# Designing a minibinder against a glyoxalase-like domain-containing protein

Target sequence: MSAMTSHVRHITIDCADAYGLAQFWARVLDAPLSAEDSPGDPEALVEAPGAAVLFVRVDERKRTKNRVHLDIQPQDRSRDEEVERLLALGATLVGDHRRPNGRGWATLADPEGNEFCVECSAAERAALTGARLPVTADDVASAVRLAVDVLAGAPADRWDAPAGSLDWTCWETVEHLGDDLFAYAVQLGPRTPPLDREVPYRWAPERQGGPHNAVFADRAAGPGGLLATLEASGALLTSMVRTTPPEVRSYHGYGISDPEGFAAMGVVETLVHTYDLAEGLGLDWSPSPALCDRVLARLFPDAPAGGDRWAVLLWATGRAALPDHPRRTSWRWDGRPREEGQTASSAG

Starting minibinder: MFLLFPNMSPEEQAIFQQAMQELAEQARAEPPHFTPISRKRIRAALEALQQALEAEEEDEDGDEDEEERDARFRESNRDIAFLQRILYI

This is the structural model for those sequences.
Amino acid sequence: MSAMTSHVRHITIDCADAYGLAQFWARVLDAPLSAEDSPGDPEALVEAPGAAVLFVRVDERKRTKNRVHLDIQPQDRSRDEEVERLLALGATLVGDHRRPNGRGWATLADPEGNEFCVECSAAERAALTGARLPVTADDVASAVRLAVDVLAGAPADRWDAPAGSLDWTCWETVEHLGDDLFAYAVQLGPRTPPLDREVPYRWAPERQGGPHNAVFADRAAGPGGLLATLEASGALLTSMVRTTPPEVRSYHGYGISDPEGFAAMGVVETLVHTYDLAEGLGLDWSPSPALCDRVLARLFPDAPAGGDRWAVLLWATGRAALPDHPRRTSWRWDGRPREEGQTASSAG
Amino acid sequence: MFLLFPNMSPEEQAIFQQAMQELAEQARAEPPHFTPISRKRIRAALEALQQALEAEEEDEDGDEDEEERDARFRESNRDIAFLQRILYI
């Protein structure tokens, strides 16, 4: 949700010893206490990435189980190792609901008896679920920057040549790519994004048979200007993905998608059209295999596992064959949101 | 809900309507049951619409309402842009 109303500024914990309890949580979260906090202060603050926890001294003691508690996920060790670390820091075990391989959770209490849960580590969750790493706004920015850097090396007189096997020139193909990134950003912009159509701005061609875009580059500004327009459209999509709540949904012709889906689609368009352009401009292009792997996992879940991830992406988008898979002539991506985890729904 | 030019042949109209219907069905389909439309079919639909638009632009003897003609051009440009976005991924 866009932040047009209230933000959660602090998670506040009433306590008997604000400084002492804050020291415990600072060590749990590997985060500093505020430099202004001292022993005996009636308040203390721990600022961790993604959470600001404020400890406030009160006269009233805890009498029952808290109705709100933190759930923490270890990032650098297994759940069981984290439980042992937290016990050594002064937590106590309240409930042991752990199962093998990171399944389940442990309920601990802090030194003042506030309950919290330790879940599986990030690594354990990924191993259990086969979970993919997400595609991010930074991936869009990185893909566009790398494409622009490569394309900036093109000979100035090659921009009117065909882009590989496309019916369009290299110039027009960059304009099309920029227009696609613009379109994806626009789909995330309305307060209630459309679920059954593209946002209805206008499209037109500059020439018969050319791309029908809303955005074109000024030809008089040359290839540098063209690449600046591509960068600008990439920045718009990056910004919209970064700021749009993940529960937002918007239309694409291959299925209603979410902000991560539009990021992944923008990355694929950038990588694959730069491949087409590199052929037409005589350039070398070899994008990061890790980035290719993330977009394959998000958009092409049935693509072959393993192998050269760039080669698999070219196969998935119909550009090339793989040794055991002929070139595709009928394909699509699936941009629909992924369900959390691979755990089957509980039996009744 | 797709606009059709009056100068499209029945075969071209069928190609375009079938492609747009299949794309709409794909937008709603869930795995594992979706079947991608052939890119050759998408290209045929795009070509039919482009040819109809060219013929409409060359018609100097139109006594059609300007607003109706403008609406068809806007819808055709939208449909062409949509098909290009699908085809030129």

All structures and changes in binding described here are computed predictions, not measurements.

## Variant 1

Problem: The starting design is the first template, the best design so far, on which swaps are made. In its third helix, N77 and R78 both lie against target W203, and N77 hydrogen-bonds to the W203 backbone and to target H212. Is N77D+R78F expected to be affinity-enhancing or affinity-reducing?

Solution: Expected to be strongly reducing, so the template stays. No reliable bound arrangement emerges. Aspartate lacks asparagine's hydrogen-bond donor, and phenylalanine is more rigid than arginine, but neither swap can be singled out.

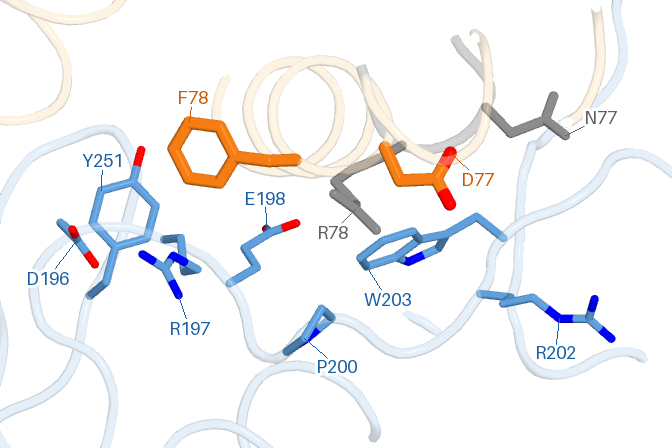
N77D+R78F overlaid on the template's pose near target R202, W203 and Y251, with old side chains gray, new ones orange and target residues blue. Here and below, any dashes link polar atoms that lie close in one sampled model; the text counts only contacts that most of the models share.

## Variant 2

Problem: Binder Q84, in helix 3, nestles against target W168, P211 and H212 and hydrogen-bonds to the backbone of G210 and H212. Is Q84R expected to increase the affinity of the binder for the target?

Solution: No; a large decrease is expected, and the swap is dropped. The binder has no dependable placement. Glutamine's neutral amide can both donate and accept hydrogen bonds, and the longer, charged arginine probably cannot reproduce that fit.

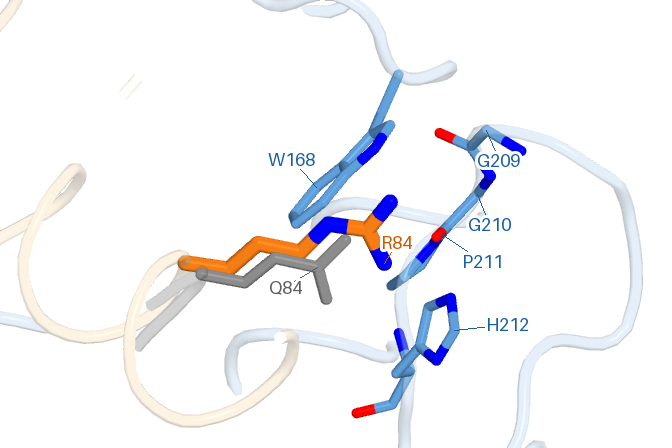
Q84R overlaid on the template's pose beside target W168, G210, P211 and H212.

## Variant 3

Problem: Binder N77 forms hydrogen bonds with target H212 and the backbone of target W203. Characterise the effect of N77V on binding to the target.

Solution: Very unfavourable: predicted binding suffers greatly, and N77 stays. The model finds no convincing complex. Valine's side chain cannot hydrogen-bond and is a mediocre helix former. Together with variant 1, this suggests that the amide matters in the starting design.

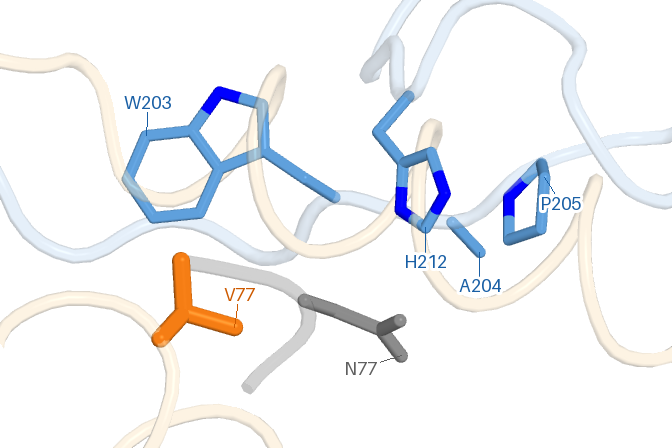
N77V overlaid on the template's pose next to target W203, P205 and H212.

## Variant 4

Problem: Binder I86, in helix 3, rests on G253 and Y254 of a target loop. Does I86Y improve complementarity at the interface with the target?

Solution: No, predicted binding worsens sharply, and the template is unchanged. How this variant would dock is uncertain. A rigid aromatic ring may be too bulky for a spot so close to the target's backbone.

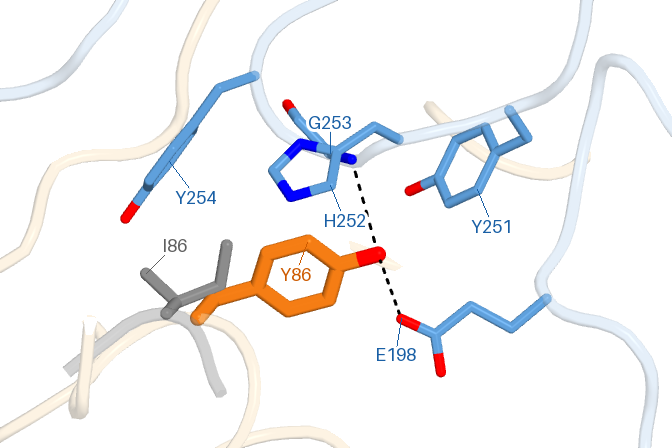
I86Y beside target Y251, H252, G253 and Y254.

## Variant 5

Problem: Binder P32 lies in the loop between helices 1 and 2 and has no lasting contact with the target. Gain, loss or no change from P32E?

Solution: A predicted gain, and this variant becomes the template. E32 makes no lasting contact either. Elsewhere, binder E54 loses its hydrogen bond to target Q208, and binder Y88 stops packing against target H176. The contacts do not explain the gain, though removing proline may free the loop to settle differently.

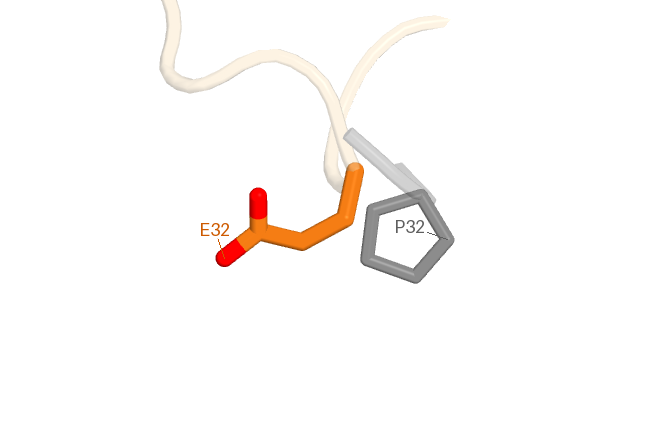
P32E, with no target residue near enough to be drawn.

## Variant 6

Problem: Binder R39, in helix 2, leans on target W331. Binder Y88, in the C-terminal tail, packs against target W168, hydrogen-bonds to D167, and uses its backbone to bond with H176 and H273. Is R39M+Y88N expected to be affinity-enhancing or affinity-reducing?

Solution: Expected to be strongly reducing, so neither swap is kept. No trustworthy binding mode appears. Asparagine lacks tyrosine's reach and aromatic face, while methionine lacks arginine's polar tip. Either loss could be responsible.

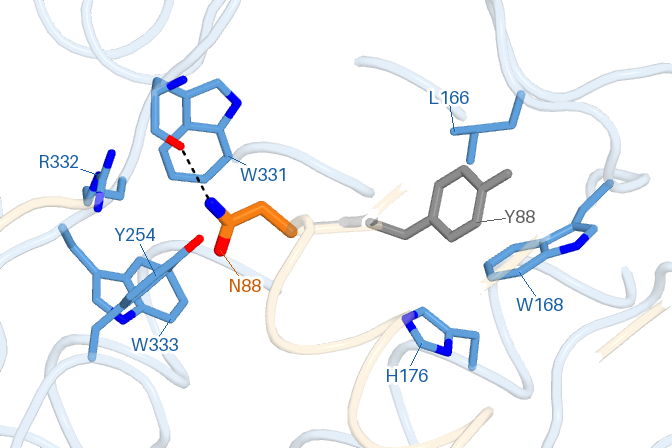
Y88N near target L166, W168 and H176.

## Variant 7

Problem: Binder E30, in the loop after helix 1, only grazes target R336, while binder I86 sits on target G253 and Y254. Is E30G+I86M expected to increase the affinity of the binder for the target?

Solution: Yes, an increase is expected, and both swaps join P32E in the template. The G30 backbone hydrogen-bonds to target R336. M86 keeps the old packing, extends it to target H252 and forms a backbone hydrogen bond to Y254.

Binder L23 now meets target Y254, binder F34 meets target D334, and the backbone of binder T35 bonds to target R332. Binder P31 and P36 lose their packing on target R336 and R332, respectively. Glycine may let the loop turn more easily, and flexible methionine may fit where tyrosine seemingly does not, but the credit cannot be divided.

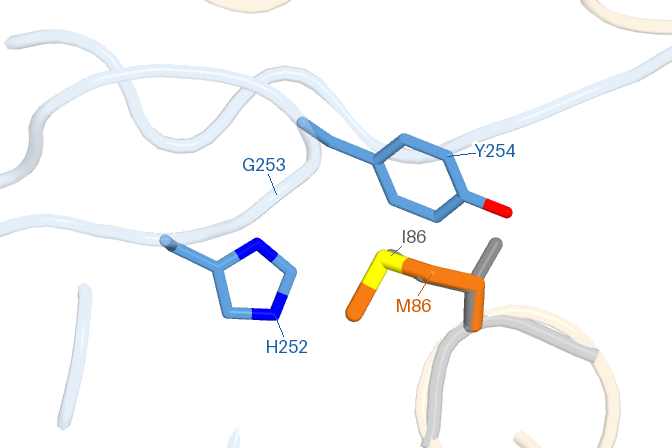
I86M against target H252, G253 and Y254.

## Variant 8

Problem: Binder A27, in helix 1, brushes target H252, G253, G255 and I256. Binder R78 lies along target W203. Characterise the effect of A27E+R78I on binding to the target.

Solution: Very unfavourable: predicted binding falls steeply, and the pair is discarded. The bound position is unresolved. Glutamate may crowd the target loop, and isoleucine cannot stretch across tryptophan as arginine does. Both variants that replace R78 fare badly, but each carries another swap.

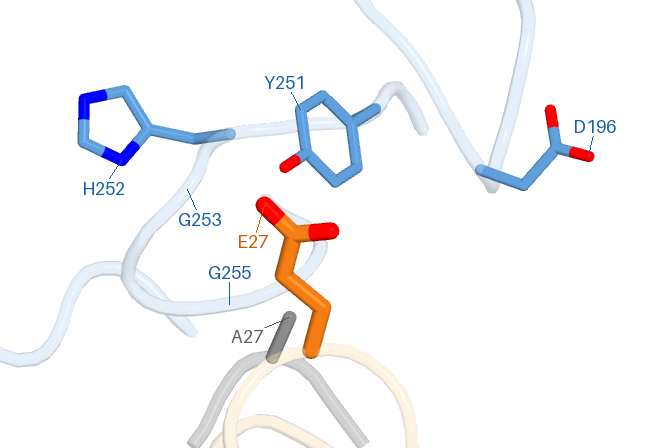
A27E overlaid on the template's pose near target Y251, H252, G253 and G255.

## Variant 9

Problem: Binder L49, in helix 2, has no persistent contact with the target. Does L49A improve complementarity at the interface with the target?

Solution: No, predicted binding worsens, so L49 stays. A49 also stays off the target. Binder N77 regains its packing and hydrogen bond with target W203, but binder T35 and I37 lose their contacts with target R332, and I37 loses its backbone pairing with target W331. Leucine may support the binder's own fold and so help position that loop.

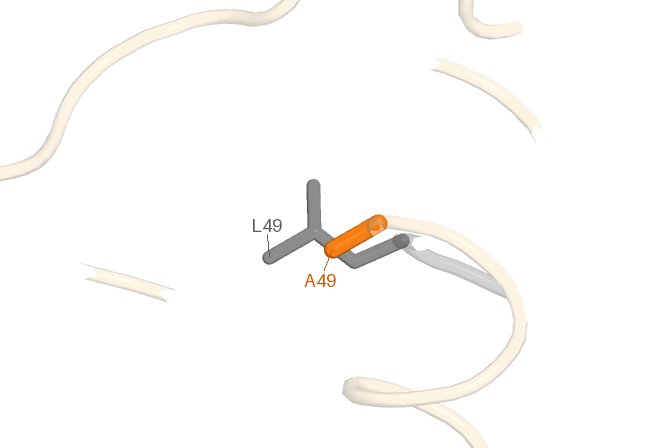
L49A, with no target residue within drawing range.

## Variant 10

Problem: In the current template, binder R39 hydrogen-bonds to target Y254 and the W331 backbone, pairs backbone to backbone with T329, and packs against T329 and W331. Gain, loss or no change from R39M?

Solution: A large predicted loss, and R39 is retained. M39 keeps only the packing on target W331, and binder T35 loses its backbone bond to target R332. Methionine mimics arginine's greasy stem, so the hydrogen-bonding tip is probably what is missed. This swap could account for variant 6, although the template has since changed.

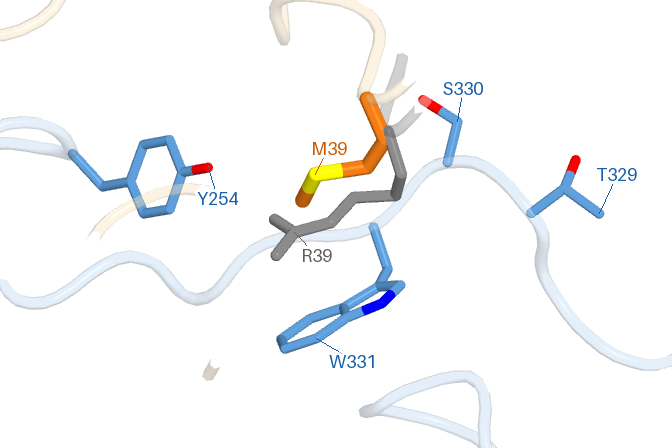
R39M beside target Y254, T329, S330 and W331.

## Variant 11

Problem: Binder R85, in helix 3, forms salt bridges with target D179, D180 and E198. Is R85L expected to be affinity-enhancing or affinity-reducing?

Solution: Expected to be strongly reducing, so the template stands. The variant has no credible docked position. Leucine would face an acidic cluster with neither a positive charge nor hydrogen-bond donors to offer, which likely explains the result.

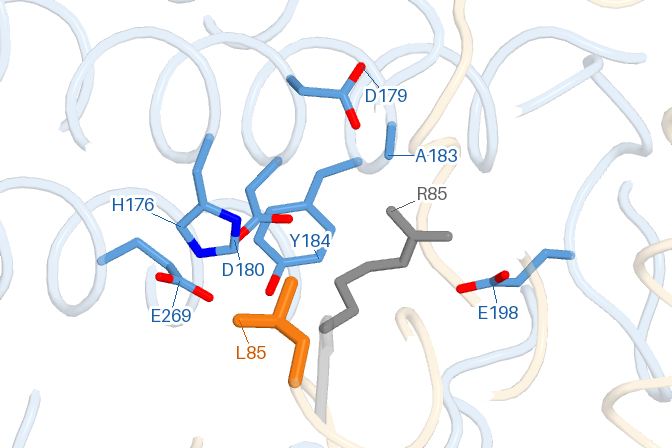
R85L overlaid on the template's pose near target D179, D180 and E198.

## Variant 12

Problem: Binder I37, in the loop before helix 2, packs against target Y254 and R332 and pairs its backbone with W331. Binder E54, in helix 2, touches target Q208. Is I37E+E54Q expected to increase the affinity of the binder for the target?

Solution: No; a large decrease is expected, and both swaps are set aside. The model cannot place the binder with confidence. Putting a charge where isoleucine covers an aromatic ring looks more disruptive than turning an acid into its amide, but neither swap is tested alone.

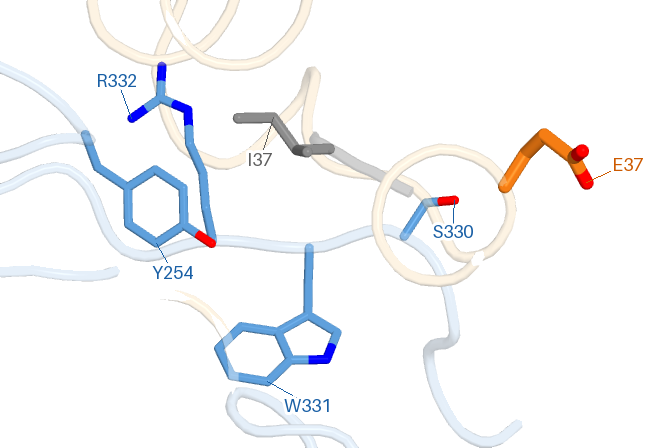
I37E overlaid on the template's pose among target Y254, W331 and R332.

## Variant 13

Problem: Binder F34, in the loop after helix 1, lies against target R332 and D334. Characterise the effect of F34W on binding to the target.

Solution: Unfavourable: predicted binding suffers, and F34 stays. W34 keeps target R332 but trades D334 for G255 and R336. Hydrogen bonds from binder G30, I37 and R39 to target R336, W331 and Y254, respectively, disappear. The larger ring probably pushes the surrounding loop out of position.

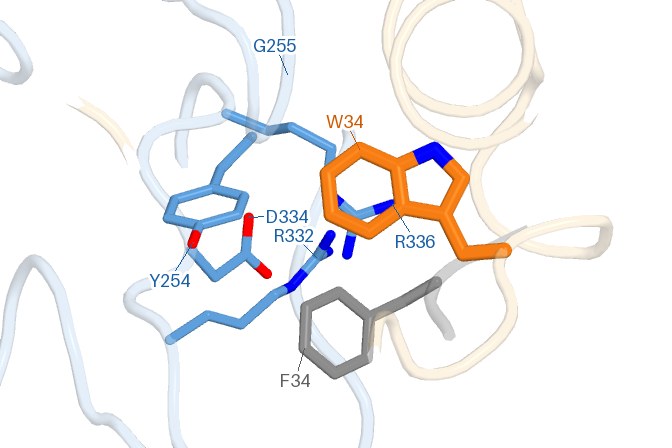
F34W, with the old binder overlaid on the new pose, near target G255, R332, D334 and R336.

## Variant 14

Problem: Binder D70, in helix 3, makes no sustained contact with the target. Does D70E improve complementarity at the interface with the target?

Solution: Predicted binding improves, though not through any visible change in fit, and D70E enters the template. E70 also stays clear of the target, so the contacts offer no explanation. Glutamate favours helices more than aspartate does and may steady helix 3 while keeping the same charge.

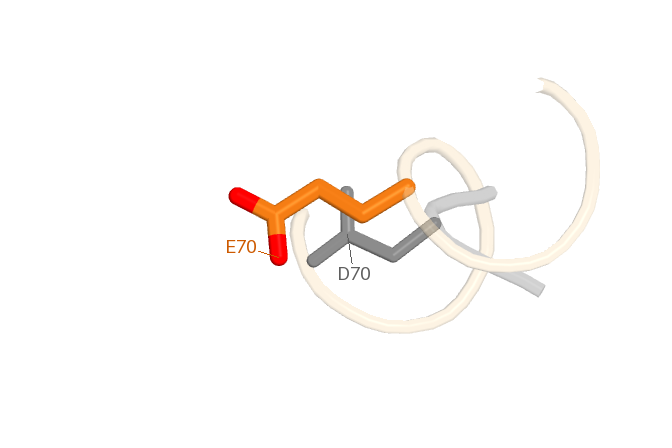
D70E, with no target residue close enough to appear.

## Variant 15

Problem: In binder helix 2, I42 lightly touches target Y254, and Q50 skims target G209. Gain, loss or no change from I42M+Q50E?

Solution: A large predicted loss, so neither swap is carried forward. M42 still only grazes target Y254, and E50 grazes target Q208 and G209. Binder P31, F34 and R39 gain packing on target D334, W331 and S330, respectively. However, binder L23 leaves target Y254, and the backbones of binder A29 and G30 release target R336. This suggests a shifted binder, although the local contacts do not reveal which swap is responsible.

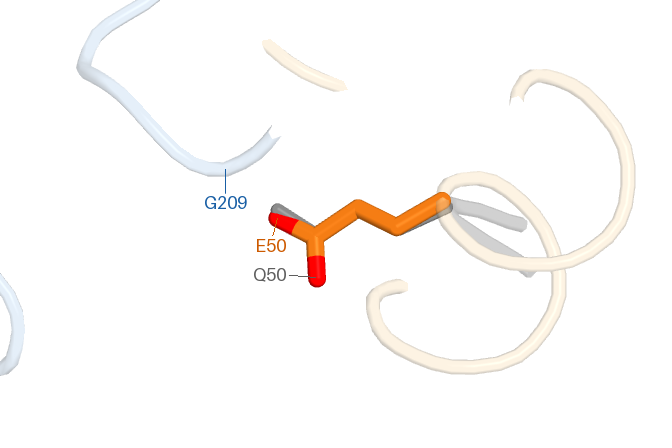
Q50E next to target G209.

## Variant 16

Problem: Binder H33, in the loop after helix 1, has glancing contact with target R332 and R336. Binder R74, in helix 3, has no regular partner on the target. Is H33E+R74E expected to be affinity-enhancing or affinity-reducing?

Solution: Expected to be reducing, and the template is kept. E74 forms a salt bridge with target R202, and binder R85 regains one with target D180, but E33 has no lasting contact. Binder F34 loses its packing on target P301 and D302, and binder T35 its backbone bond to target R332. The loosened loop seems to outweigh the added salt bridges, though the effects of the two swaps cannot be separated.

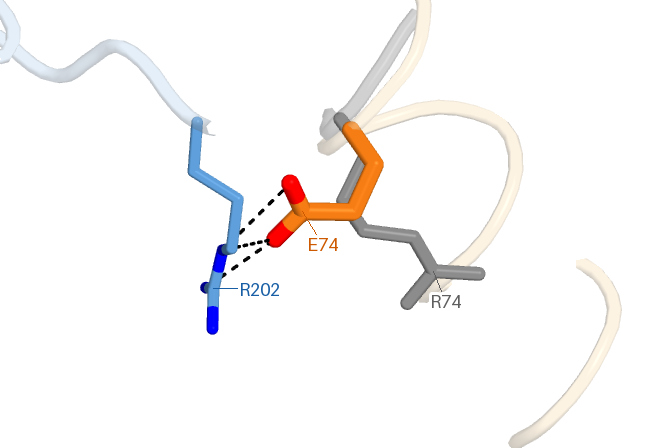
R74E beside target R202.

## The final design

The best design overall is variant 14, which carries E30G+P32E+I86M+D70E. It is predicted to bind far better than the starting design, with a confidently modelled interface.

Final sequence: MFLLFPNMSPEEQAIFQQAMQELAEQARAGPEHFTPISRKRIRAALEALQQALEAEEEDEDGDEDEEEREARFRESNRDIAFLQRMLYI

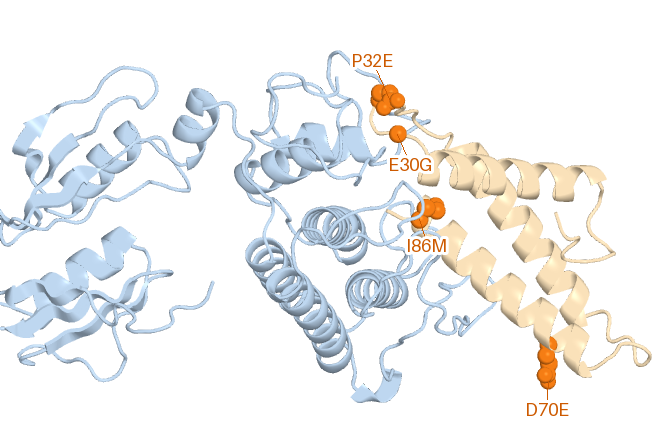
The whole final complex, with the target pale blue, the binder pale orange and side chains that differ from the start shown as orange spheres.

## What this target wants from a binder

The predictions favour an interface carried by the binder's third helix and tail. Position 84 suits a neutral amide that bonds to the target backbone at G210 and H212, and position 85 suits arginine facing target D179 and E198. Position 86 takes a flexible hydrophobic side chain against target H252 to Y254. The models also place binder R78 on target W203, binder Y88 on target L166 and W168, and binder I89 among target Y254, W331 and W333, though none of these is tested alone.

The other main patch runs from the binder's first loop into helix 2, along target T329 to R336. Here the predictions favour phenylalanine over tryptophan at 34 and arginine over methionine at 39, with binder I37 covering target Y254. Away from the interface, they favour glutamate at binder positions 32 and 70 and leucine at 49.

They argue against replacing binder N77 with valine, removing the charge at 85, or putting arginine at 84 or tyrosine at 86. They also disfavour variants that cost the loop its backbone hydrogen bonds to target W331, R332 and R336, even when new contacts appear elsewhere.